Q: The target is a Band 7 domain-containing protein from Elysia.

Target sequence: MGFETCGPDEVLVVSGCCHEHSRFISNGRVFVWPSIQQVQRLPANLMTLSVENLKAHSKNGIQVSVLGVAEVKICKNVQDILRVAAENCLGKTEEQIGNILREIVQGHQRAVIGAMNIEDIYCDRKKFSLAVFEQASNDVINMGFQLVSFKVENVLDEEGYLMARKAERARNEATQH

Starting minibinder: DDDFSQQDALIYVILRQMLPEKEAKRVVREIRDMSNEEKVKRLREVIEENKDKLGKNERKMVRLILAVIADQ

A model of the two together, with the target as the first chain:
Amino acid sequence: MGFETCGPDEVLVVSGCCHEHSRFISNGRVFVWPSIQQVQRLPANLMTLSVENLKAHSKNGIQVSVLGVAEVKICKNVQDILRVAAENCLGKTEEQIGNILREIVQGHQRAVIGAMNIEDIYCDRKKFSLAVFEQASNDVINMGFQLVSFKVENVLDEEGYLMARKAERARNEATQH
Amino acid sequence: DDDFSQQDALIYVILRQMLPEKEAKRVVREIRDMSNEEKVKRLREVIEENKDKLGKNERKMVRLILAVIADQ
Repeated sequence: MGFETCGPDEVLVVSGCCHEHSRFISNGRVFVWPSIQQVQRLPANLMTLSVENLKAHSKNGIQVSVLGVAEVKICKNVQDILRVAAENCLGKTEEQIGNILREIVQGHQRAVIGAMNIEDIYCDRKKFSLAVFEQASNDVINMGFQLVSFKVENVLDEEGYLMARKAERARNEATQH
Repeated sequence: DDDFSQQDALIYVILRQMLPEKEAKRVVREIRDMSNEEKVKRLREVIEENKDKLGKNERKMVRLILAVIADQ
């Protein structure tokens, strides 16, 4: 009834009357006075987000689809970041929070696709991943989350551009005078 | 290109707010073997030297990411 325990995958936000400052409990127990204080919970688990951009145009105008995977979490030990997360996320479900974060990373993935030629996106995935990580980290931290990692799982050449160029080279090499 | 750890990538994000890509990567490589306290101290120095390049929002973001690095 009064004691609340903070699990490993959450942060407790304890608030009093509408004019009191919130407290953050990252570990351990807290007593919450019934009818006077409220407790709300922020998810602190590692969230894995599938980030898809379908039929995006690369810098050289070729349609490409990219499937990335982002890992995000709240930083439980940094009070300033917890305060930002509370401001943005209280009253939302983990699914709603995940959708917001996915959309942020998805927008940056699309921007990076538009800034690179399809050859580089396909062949230099480390460069692509770092660029997405760089651009997305700013907005993710401003939501109160840390972007832990970003990796490209798949790149699809929607127009068959790379295959068509490979076939053209093969025909040219087979052709003789 | 060297593999960047997660911390290296965070340091890179901070540096890219003030430095071009090539220079930011060079600084990451120079400090990657330092202790965490030395990295944070060095990053604070770089931030102070380049704070005129940072707007209000960039300074807030950089401060938050630096706090994440310091907690590691």

A: All structures and binding effects here are computed, not measured.

Q: The starting design is the incumbent, the best so far. Its Val68, in helix 4, rests against target Gln146. Would mutating valine 68 to glutamine make it bind better or worse?

A: Far worse, by prediction. The mutant has no reliable placement on the target. A compact nonpolar side chain probably suits this spot better than a longer amide, which needs hydrogen-bond partners when buried.

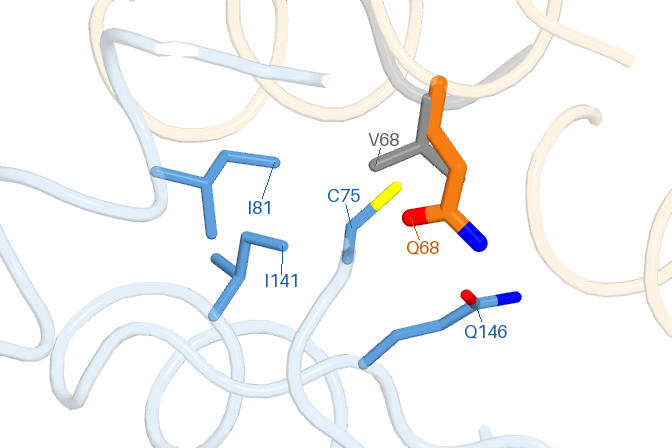
Valine 68 (gray) to glutamine (orange), overlaid on the earlier pose, with target Cys75, Ile81, Ile141 and Gln146 in blue. These views use one predicted model apiece and draw its polar contacts as dashes; a bond that most other predictions lack is treated as absent in the text.

Q: Binder Asp3, in a loop, forms a salt bridge with target Lys126, and Ala9, in binder helix 1, touches target Phe133. With aspartate 3 to arginine and alanine 9 to isoleucine, does the mutant retain less affinity than the incumbent?

A: Yes, far less is predicted, and no clear binding arrangement emerges. Arginine may repel the lysine, or branched isoleucine may crowd the ring; their effects cannot be separated.

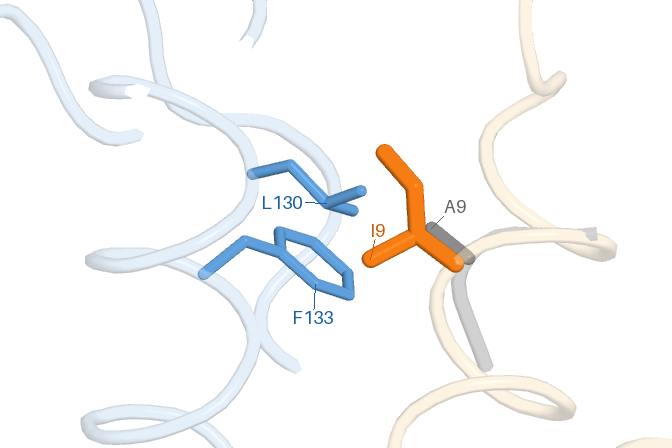
Alanine 9 to isoleucine, overlaid on the earlier pose, with target Leu130 and Phe133.

Q: Binder Tyr12, in helix 1, lies against target Leu130 and Glu134, while binder Met61, in helix 4, meets target Asn138. Do you estimate that tyrosine 12 to phenylalanine with methionine 61 to tryptophan strengthens, weakens or preserves binding?

A: Weakens it greatly, by this estimate, leaving the complex uncertain. Either losing a hydroxyl near the glutamate or adding a bulky indole could be responsible.

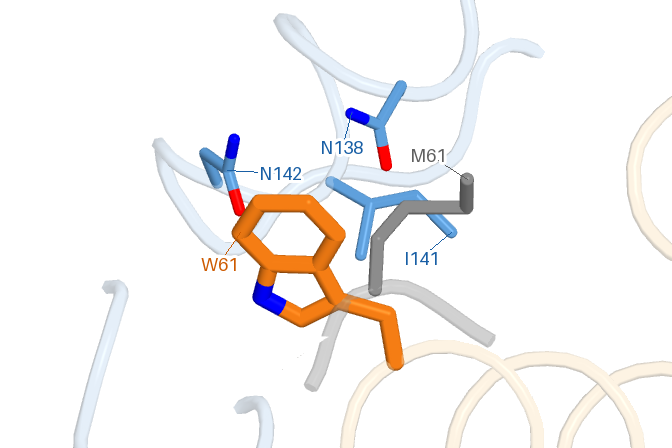
Methionine 61 to tryptophan, with target Asn138, Ile141 and Asn142.

Q: Binder Arg16, in helix 1, leans on target Glu134 and forms a salt bridge with it. Would the arginine 16 to glutamine mutant bind better or worse?

A: Much worse than the incumbent, as modelled, with no dependable position on the target. Neutral glutamine cannot form the salt bridge, which suggests that the charge pairing matters.

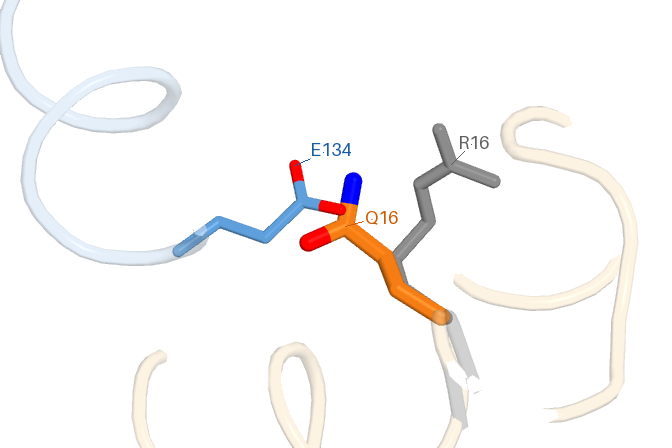
Arginine 16 to glutamine, overlaid on the earlier pose, with target Glu134.

Q: Gln6, in binder helix 1, contacts Val148 on a target strand. Does the glutamine 6 to methionine mutant retain less affinity?

A: Yes, its computed affinity is far lower, and where it would sit is unclear. Methionine seems a reasonable neighbour for valine, so the original contact does not explain this.

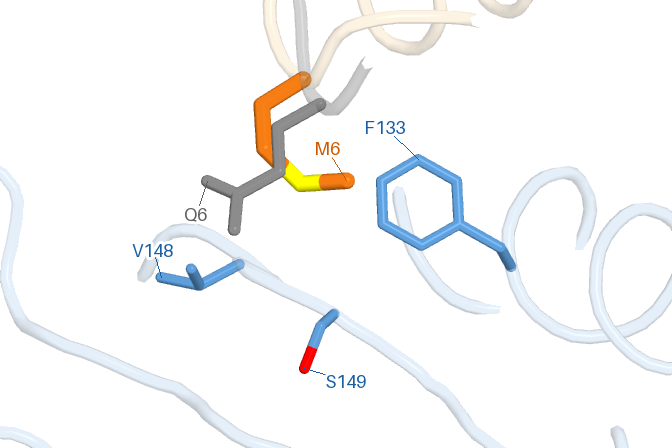
Glutamine 6 to methionine, with target Phe133, Val148 and Ser149.

Q: Binder Arg16 pairs with target Glu134, and binder Asp71, in helix 4, touches Val78 in a target loop. What is your estimate for arginine 16 to threonine with aspartate 71 to glutamate?

A: Much weaker predicted binding, without a trustworthy structure for the complex. Losing the arginine's salt bridge may be enough, as the glutamine replacement suggests, so the longer acid at 71 cannot be judged.

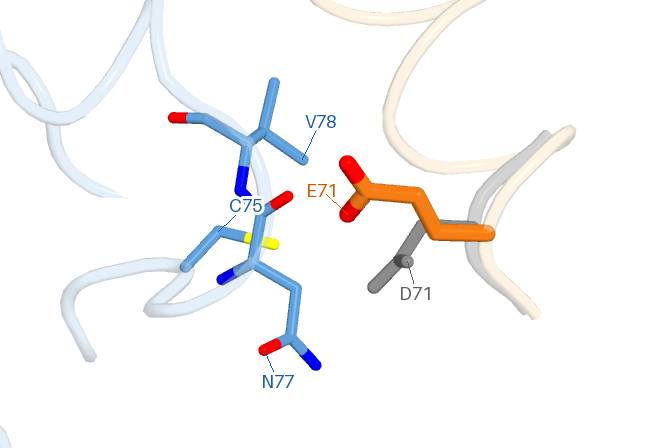
Aspartate 71 to glutamate, overlaid on the earlier pose, with target Cys75, Asn77 and Val78.

Q: Binder Ala9 sets its methyl group against target Phe133. Would the alanine 9 to tryptophan mutant bind better or worse?

A: Far worse, by prediction, and no convincing fit appears. Aromatic rings can stack, but the large, rigid indole probably lacks room here.

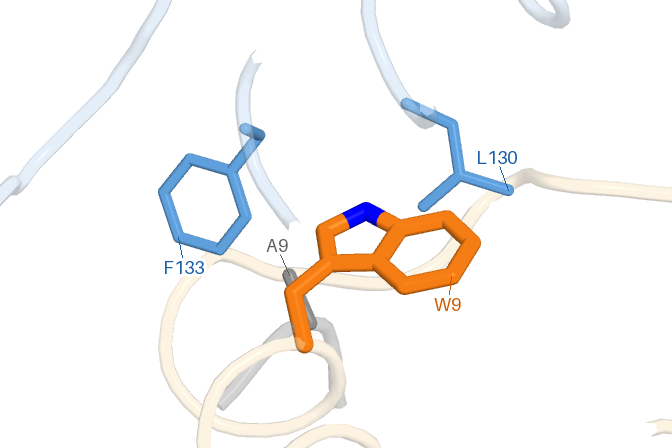
Alanine 9 to tryptophan, with target Leu130 and Phe133.

Q: Binder Arg63, in helix 4, makes a salt bridge with target Asp80. Does arginine 63 to tryptophan leave less affinity?

A: Yes, far less is expected, and the binder's placement becomes uncertain. The likely cost is trading a complementary charge for a bulky, neutral ring beside an acid.

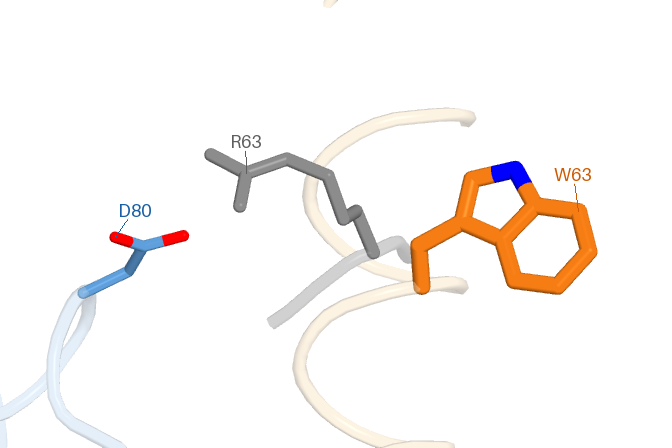
Arginine 63 to tryptophan, with target Asp80.

Q: Returning to binder Ala9 beside target Phe133, does alanine 9 to glutamate strengthen, weaken or preserve binding?

A: Weakens it sharply, by this estimate, with no well-defined complex. A negative charge is probably costly against this nonpolar patch. The starting design remains the incumbent.

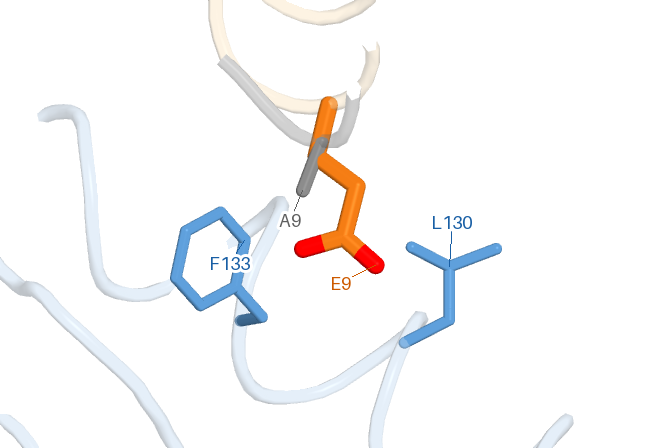
Alanine 9 to glutamate, with target Leu130 and Phe133.

Q: Binder Ile65, in helix 4, sits against target Ile141. Would the isoleucine 65 to leucine mutant bind better or worse?

A: Better, by prediction, so it becomes the incumbent. Leucine meets the same target residue. Its branch point lies farther from the backbone, which may ease the fit and favor the helix while keeping the contact hydrophobic.

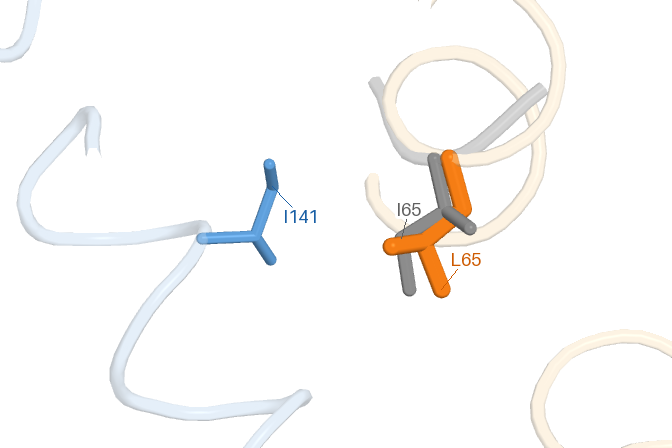
Isoleucine 65 to leucine, with target Ile141.

Q: Binder Asp3 pairs with target Lys126, and binder Val68 contacts target Gln146. With aspartate 3 to asparagine and valine 68 to alanine, does the mutant retain less affinity than the new incumbent?

A: Yes, much less, as computed, and it cannot be placed reliably. Asparagine removes a charge and alanine removes nonpolar surface; either loss, or both, could account for it.

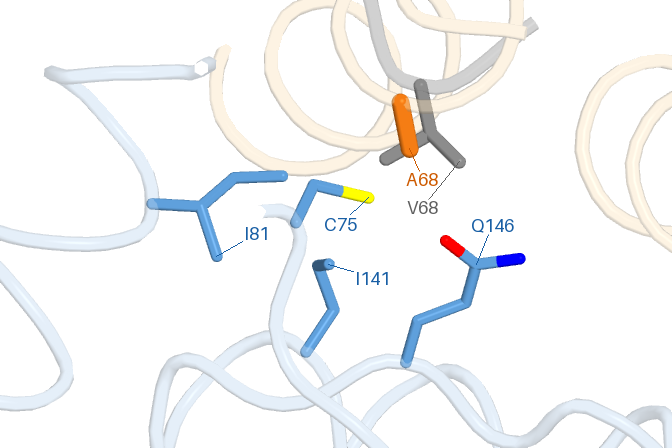
Valine 68 to alanine, with target Cys75, Ile81, Ile141 and Gln146.

Q: Binder Ala9 touches target Phe133, while binder Met18, also in helix 1, has no consistent target contact. What is your estimate for alanine 9 to glutamine with methionine 18 to alanine?

A: Stronger predicted binding, and both mutations join Leu65 in the incumbent. Binder Gln9 reaches target Leu130 as well as Phe133. Being flexible and neutral, it may cover the patch without tryptophan's bulk or glutamate's charge. Binder Ala18 still has no regular target partner but could act through the fold, so neither mutation earns the credit alone.

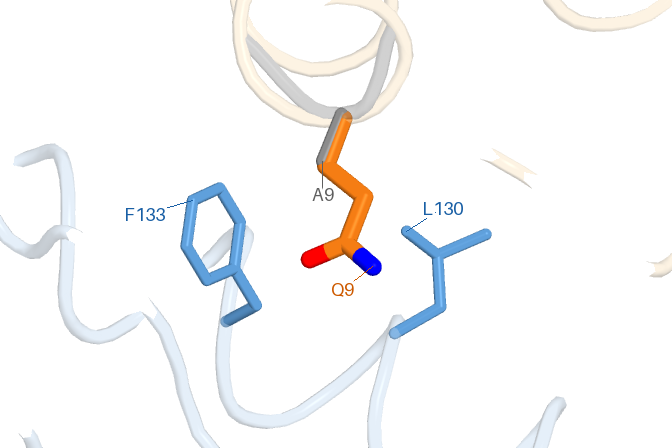
Alanine 9 to glutamine, with target Leu130 and Phe133.

Q: In the binder's opening loop, Asp3 pairs with target Lys126 and Phe4 rests on target Leu130. Would aspartate 3 to glutamate with phenylalanine 4 to arginine give better or worse binding?

A: Far worse, as modelled. Neither new residue keeps a stable target contact, and binder Tyr12 loses touch with target Glu134. Removing the aromatic ring or lengthening the acid may dislodge the loop.

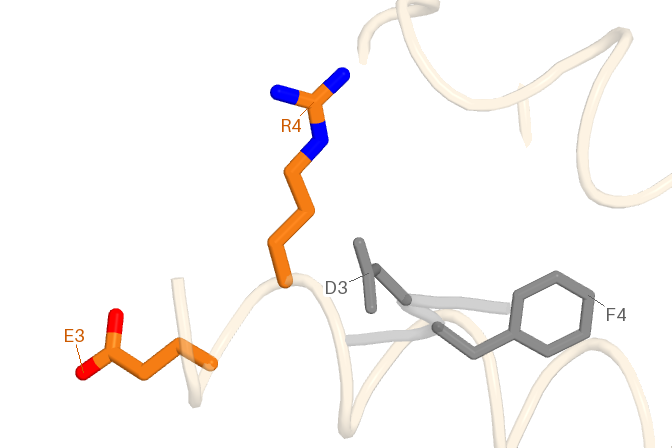
Aspartate 3 to glutamate and phenylalanine 4 to arginine, with the old binder overlaid on the new pose and no target residue close enough to draw.

Q: Binder Asp2, in that loop, has no regular target partner, while binder Val13, in helix 1, nestles among target Phe133, Glu134 and Ser137. Does aspartate 2 to glutamate with valine 13 to alanine leave less affinity?

A: Yes, far less is predicted. Binder Glu2 only grazes target Lys126, binder Ala13 keeps just target Glu134, and binder Gln6 leaves target Val148. A gap left by the smaller alanine is a plausible cause, though that mutation is not isolated.

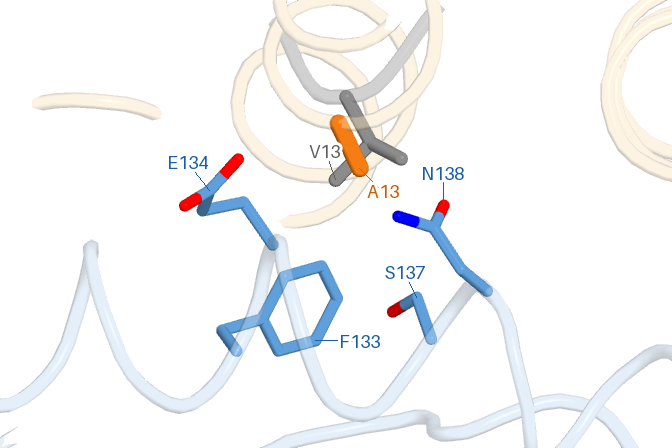
Valine 13 to alanine, with target Phe133, Glu134, Ser137 and Asn138.

Q: The incumbent's Leu10, in helix 1, only brushes target Phe133 and Gln146. Does leucine 10 to isoleucine strengthen, weaken or preserve binding?

A: Weakens it greatly, by this estimate. Isoleucine sits more fully against target Phe133, but binder Gln17 loses its hydrogen bond to target Asn138. Branching near the backbone may shift the helix, improving one contact at another's expense.

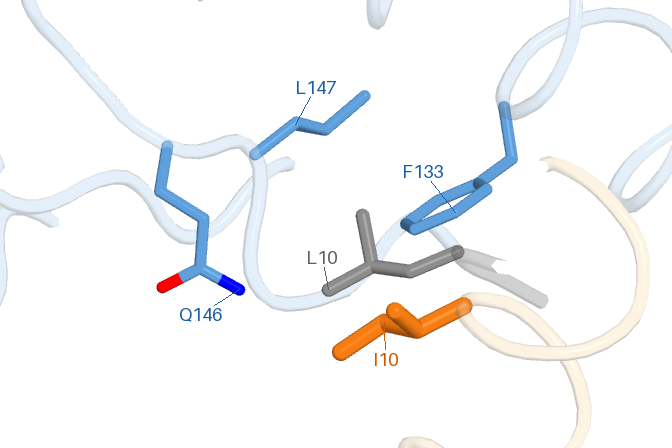
Leucine 10 to isoleucine, with target Phe133, Gln146 and Leu147.

Q: Binder Met61 lies against Asn138 on a target helix. Would the methionine 61 to asparagine mutant bind better or worse?

A: Far better, by prediction, making it the incumbent. Binder Asn61 keeps that contact and adds a hydrogen bond to target Asn142. Binder Lys60 gains one to the same residue, although binder Gln6 parts from target Val148. A short amide, able to donate and accept hydrogen bonds, probably matches this polar patch better than a large hydrophobic side chain.

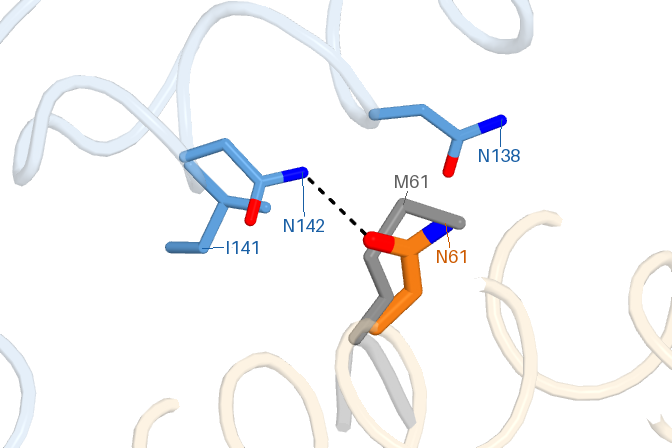
Methionine 61 to asparagine, with target Asn138, Ile141 and Asn142.

Q: In binder helix 4, Lys60 hydrogen-bonds to target Asn142 and Arg63 pairs with target Asp80. With lysine 60 to arginine and arginine 63 to lysine, does the mutant retain less affinity?

A: No, about the same is predicted, and the incumbent stays. Binder Arg60 keeps the hydrogen bond, while binder Lys63 only skims target Asp80. Keeping a positive charge nearby may suffice, unlike with tryptophan, or the mutations may offset each other.

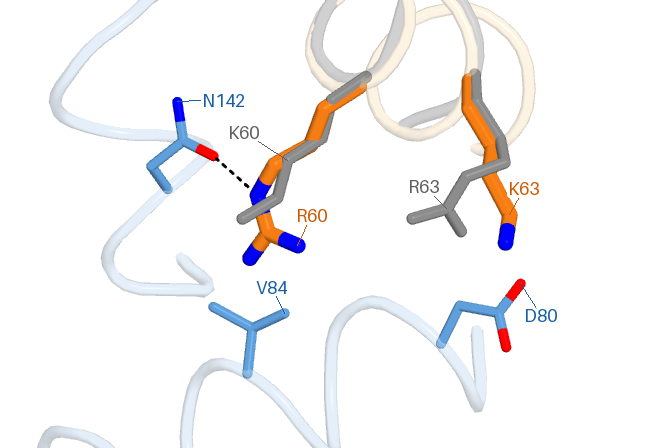
Lysine 60 to arginine and arginine 63 to lysine, with target Asp80, Val84 and Asn142.

Q: Binder Ala67, in helix 4, makes glancing contact with target Val78. What is your estimate for alanine 67 to valine?

A: Much weaker predicted binding. Valine presses more closely on target Val78, but binder Lys60 and Asn61 both lose their hydrogen bonds to target Asn142. The added bulk may lever helix 4 out of position.

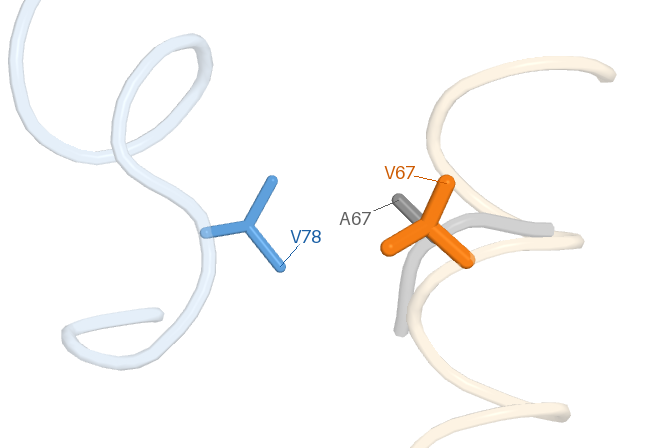
Alanine 67 to valine, with target Val78.

Q: Which design comes out best overall?

A: The one carrying alanine 9 to glutamine, methionine 18 to alanine, methionine 61 to asparagine and isoleucine 65 to leucine. It is predicted to bind far better than the start, with a confidently modelled interface.

Final sequence: DDDFSQQDQLIYVILRQALPEKEAKRVVREIRDMSNEEKVKRLREVIEENKDKLGKNERKNVRLLLAVIADQ

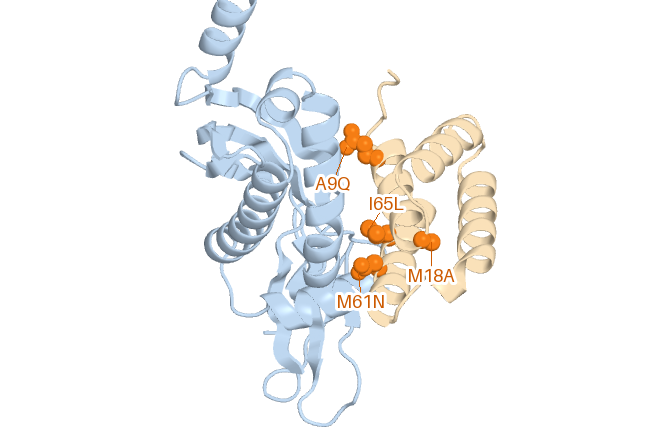
The final complex, with the target pale blue, the binder pale orange and its mutated Gln9, Ala18, Asn61 and Leu65 as orange spheres.

Q: What does this target want from a binder?

A: The predictions favor two helices combining close nonpolar contacts with matched polar partners. On binder helix 1, they favor neutral, flexible Gln9, aromatic Tyr12 and compact Val13 over the target stretch from Leu130 to Ser137, positive Arg16 against target Glu134, and Gln17 hydrogen-bonding to target Asn138. The preceding binder loop fares best keeping Phe4, with acidic Asp3 beside target Lys126.

On binder helix 4, they favor hydrogen-bonding side chains at 60 and 61 for target Asn142, especially asparagine at 61, and a positive charge at 63 near target Asp80. Leucines at 64 and 65 cover the hydrophobic patch of target Ile81 and Ile141, while binder Val68 and Asp71 meet target Gln146 and Val78, respectively.

In the binder, the predictions disfavor removing the charge at 16, tryptophan at 9 or 63, glutamate at 9, methionine at 6 and glutamine at 68. They also disfavor branching near the backbone at 10 and 67, where a closer local contact comes with lost hydrogen bonds elsewhere.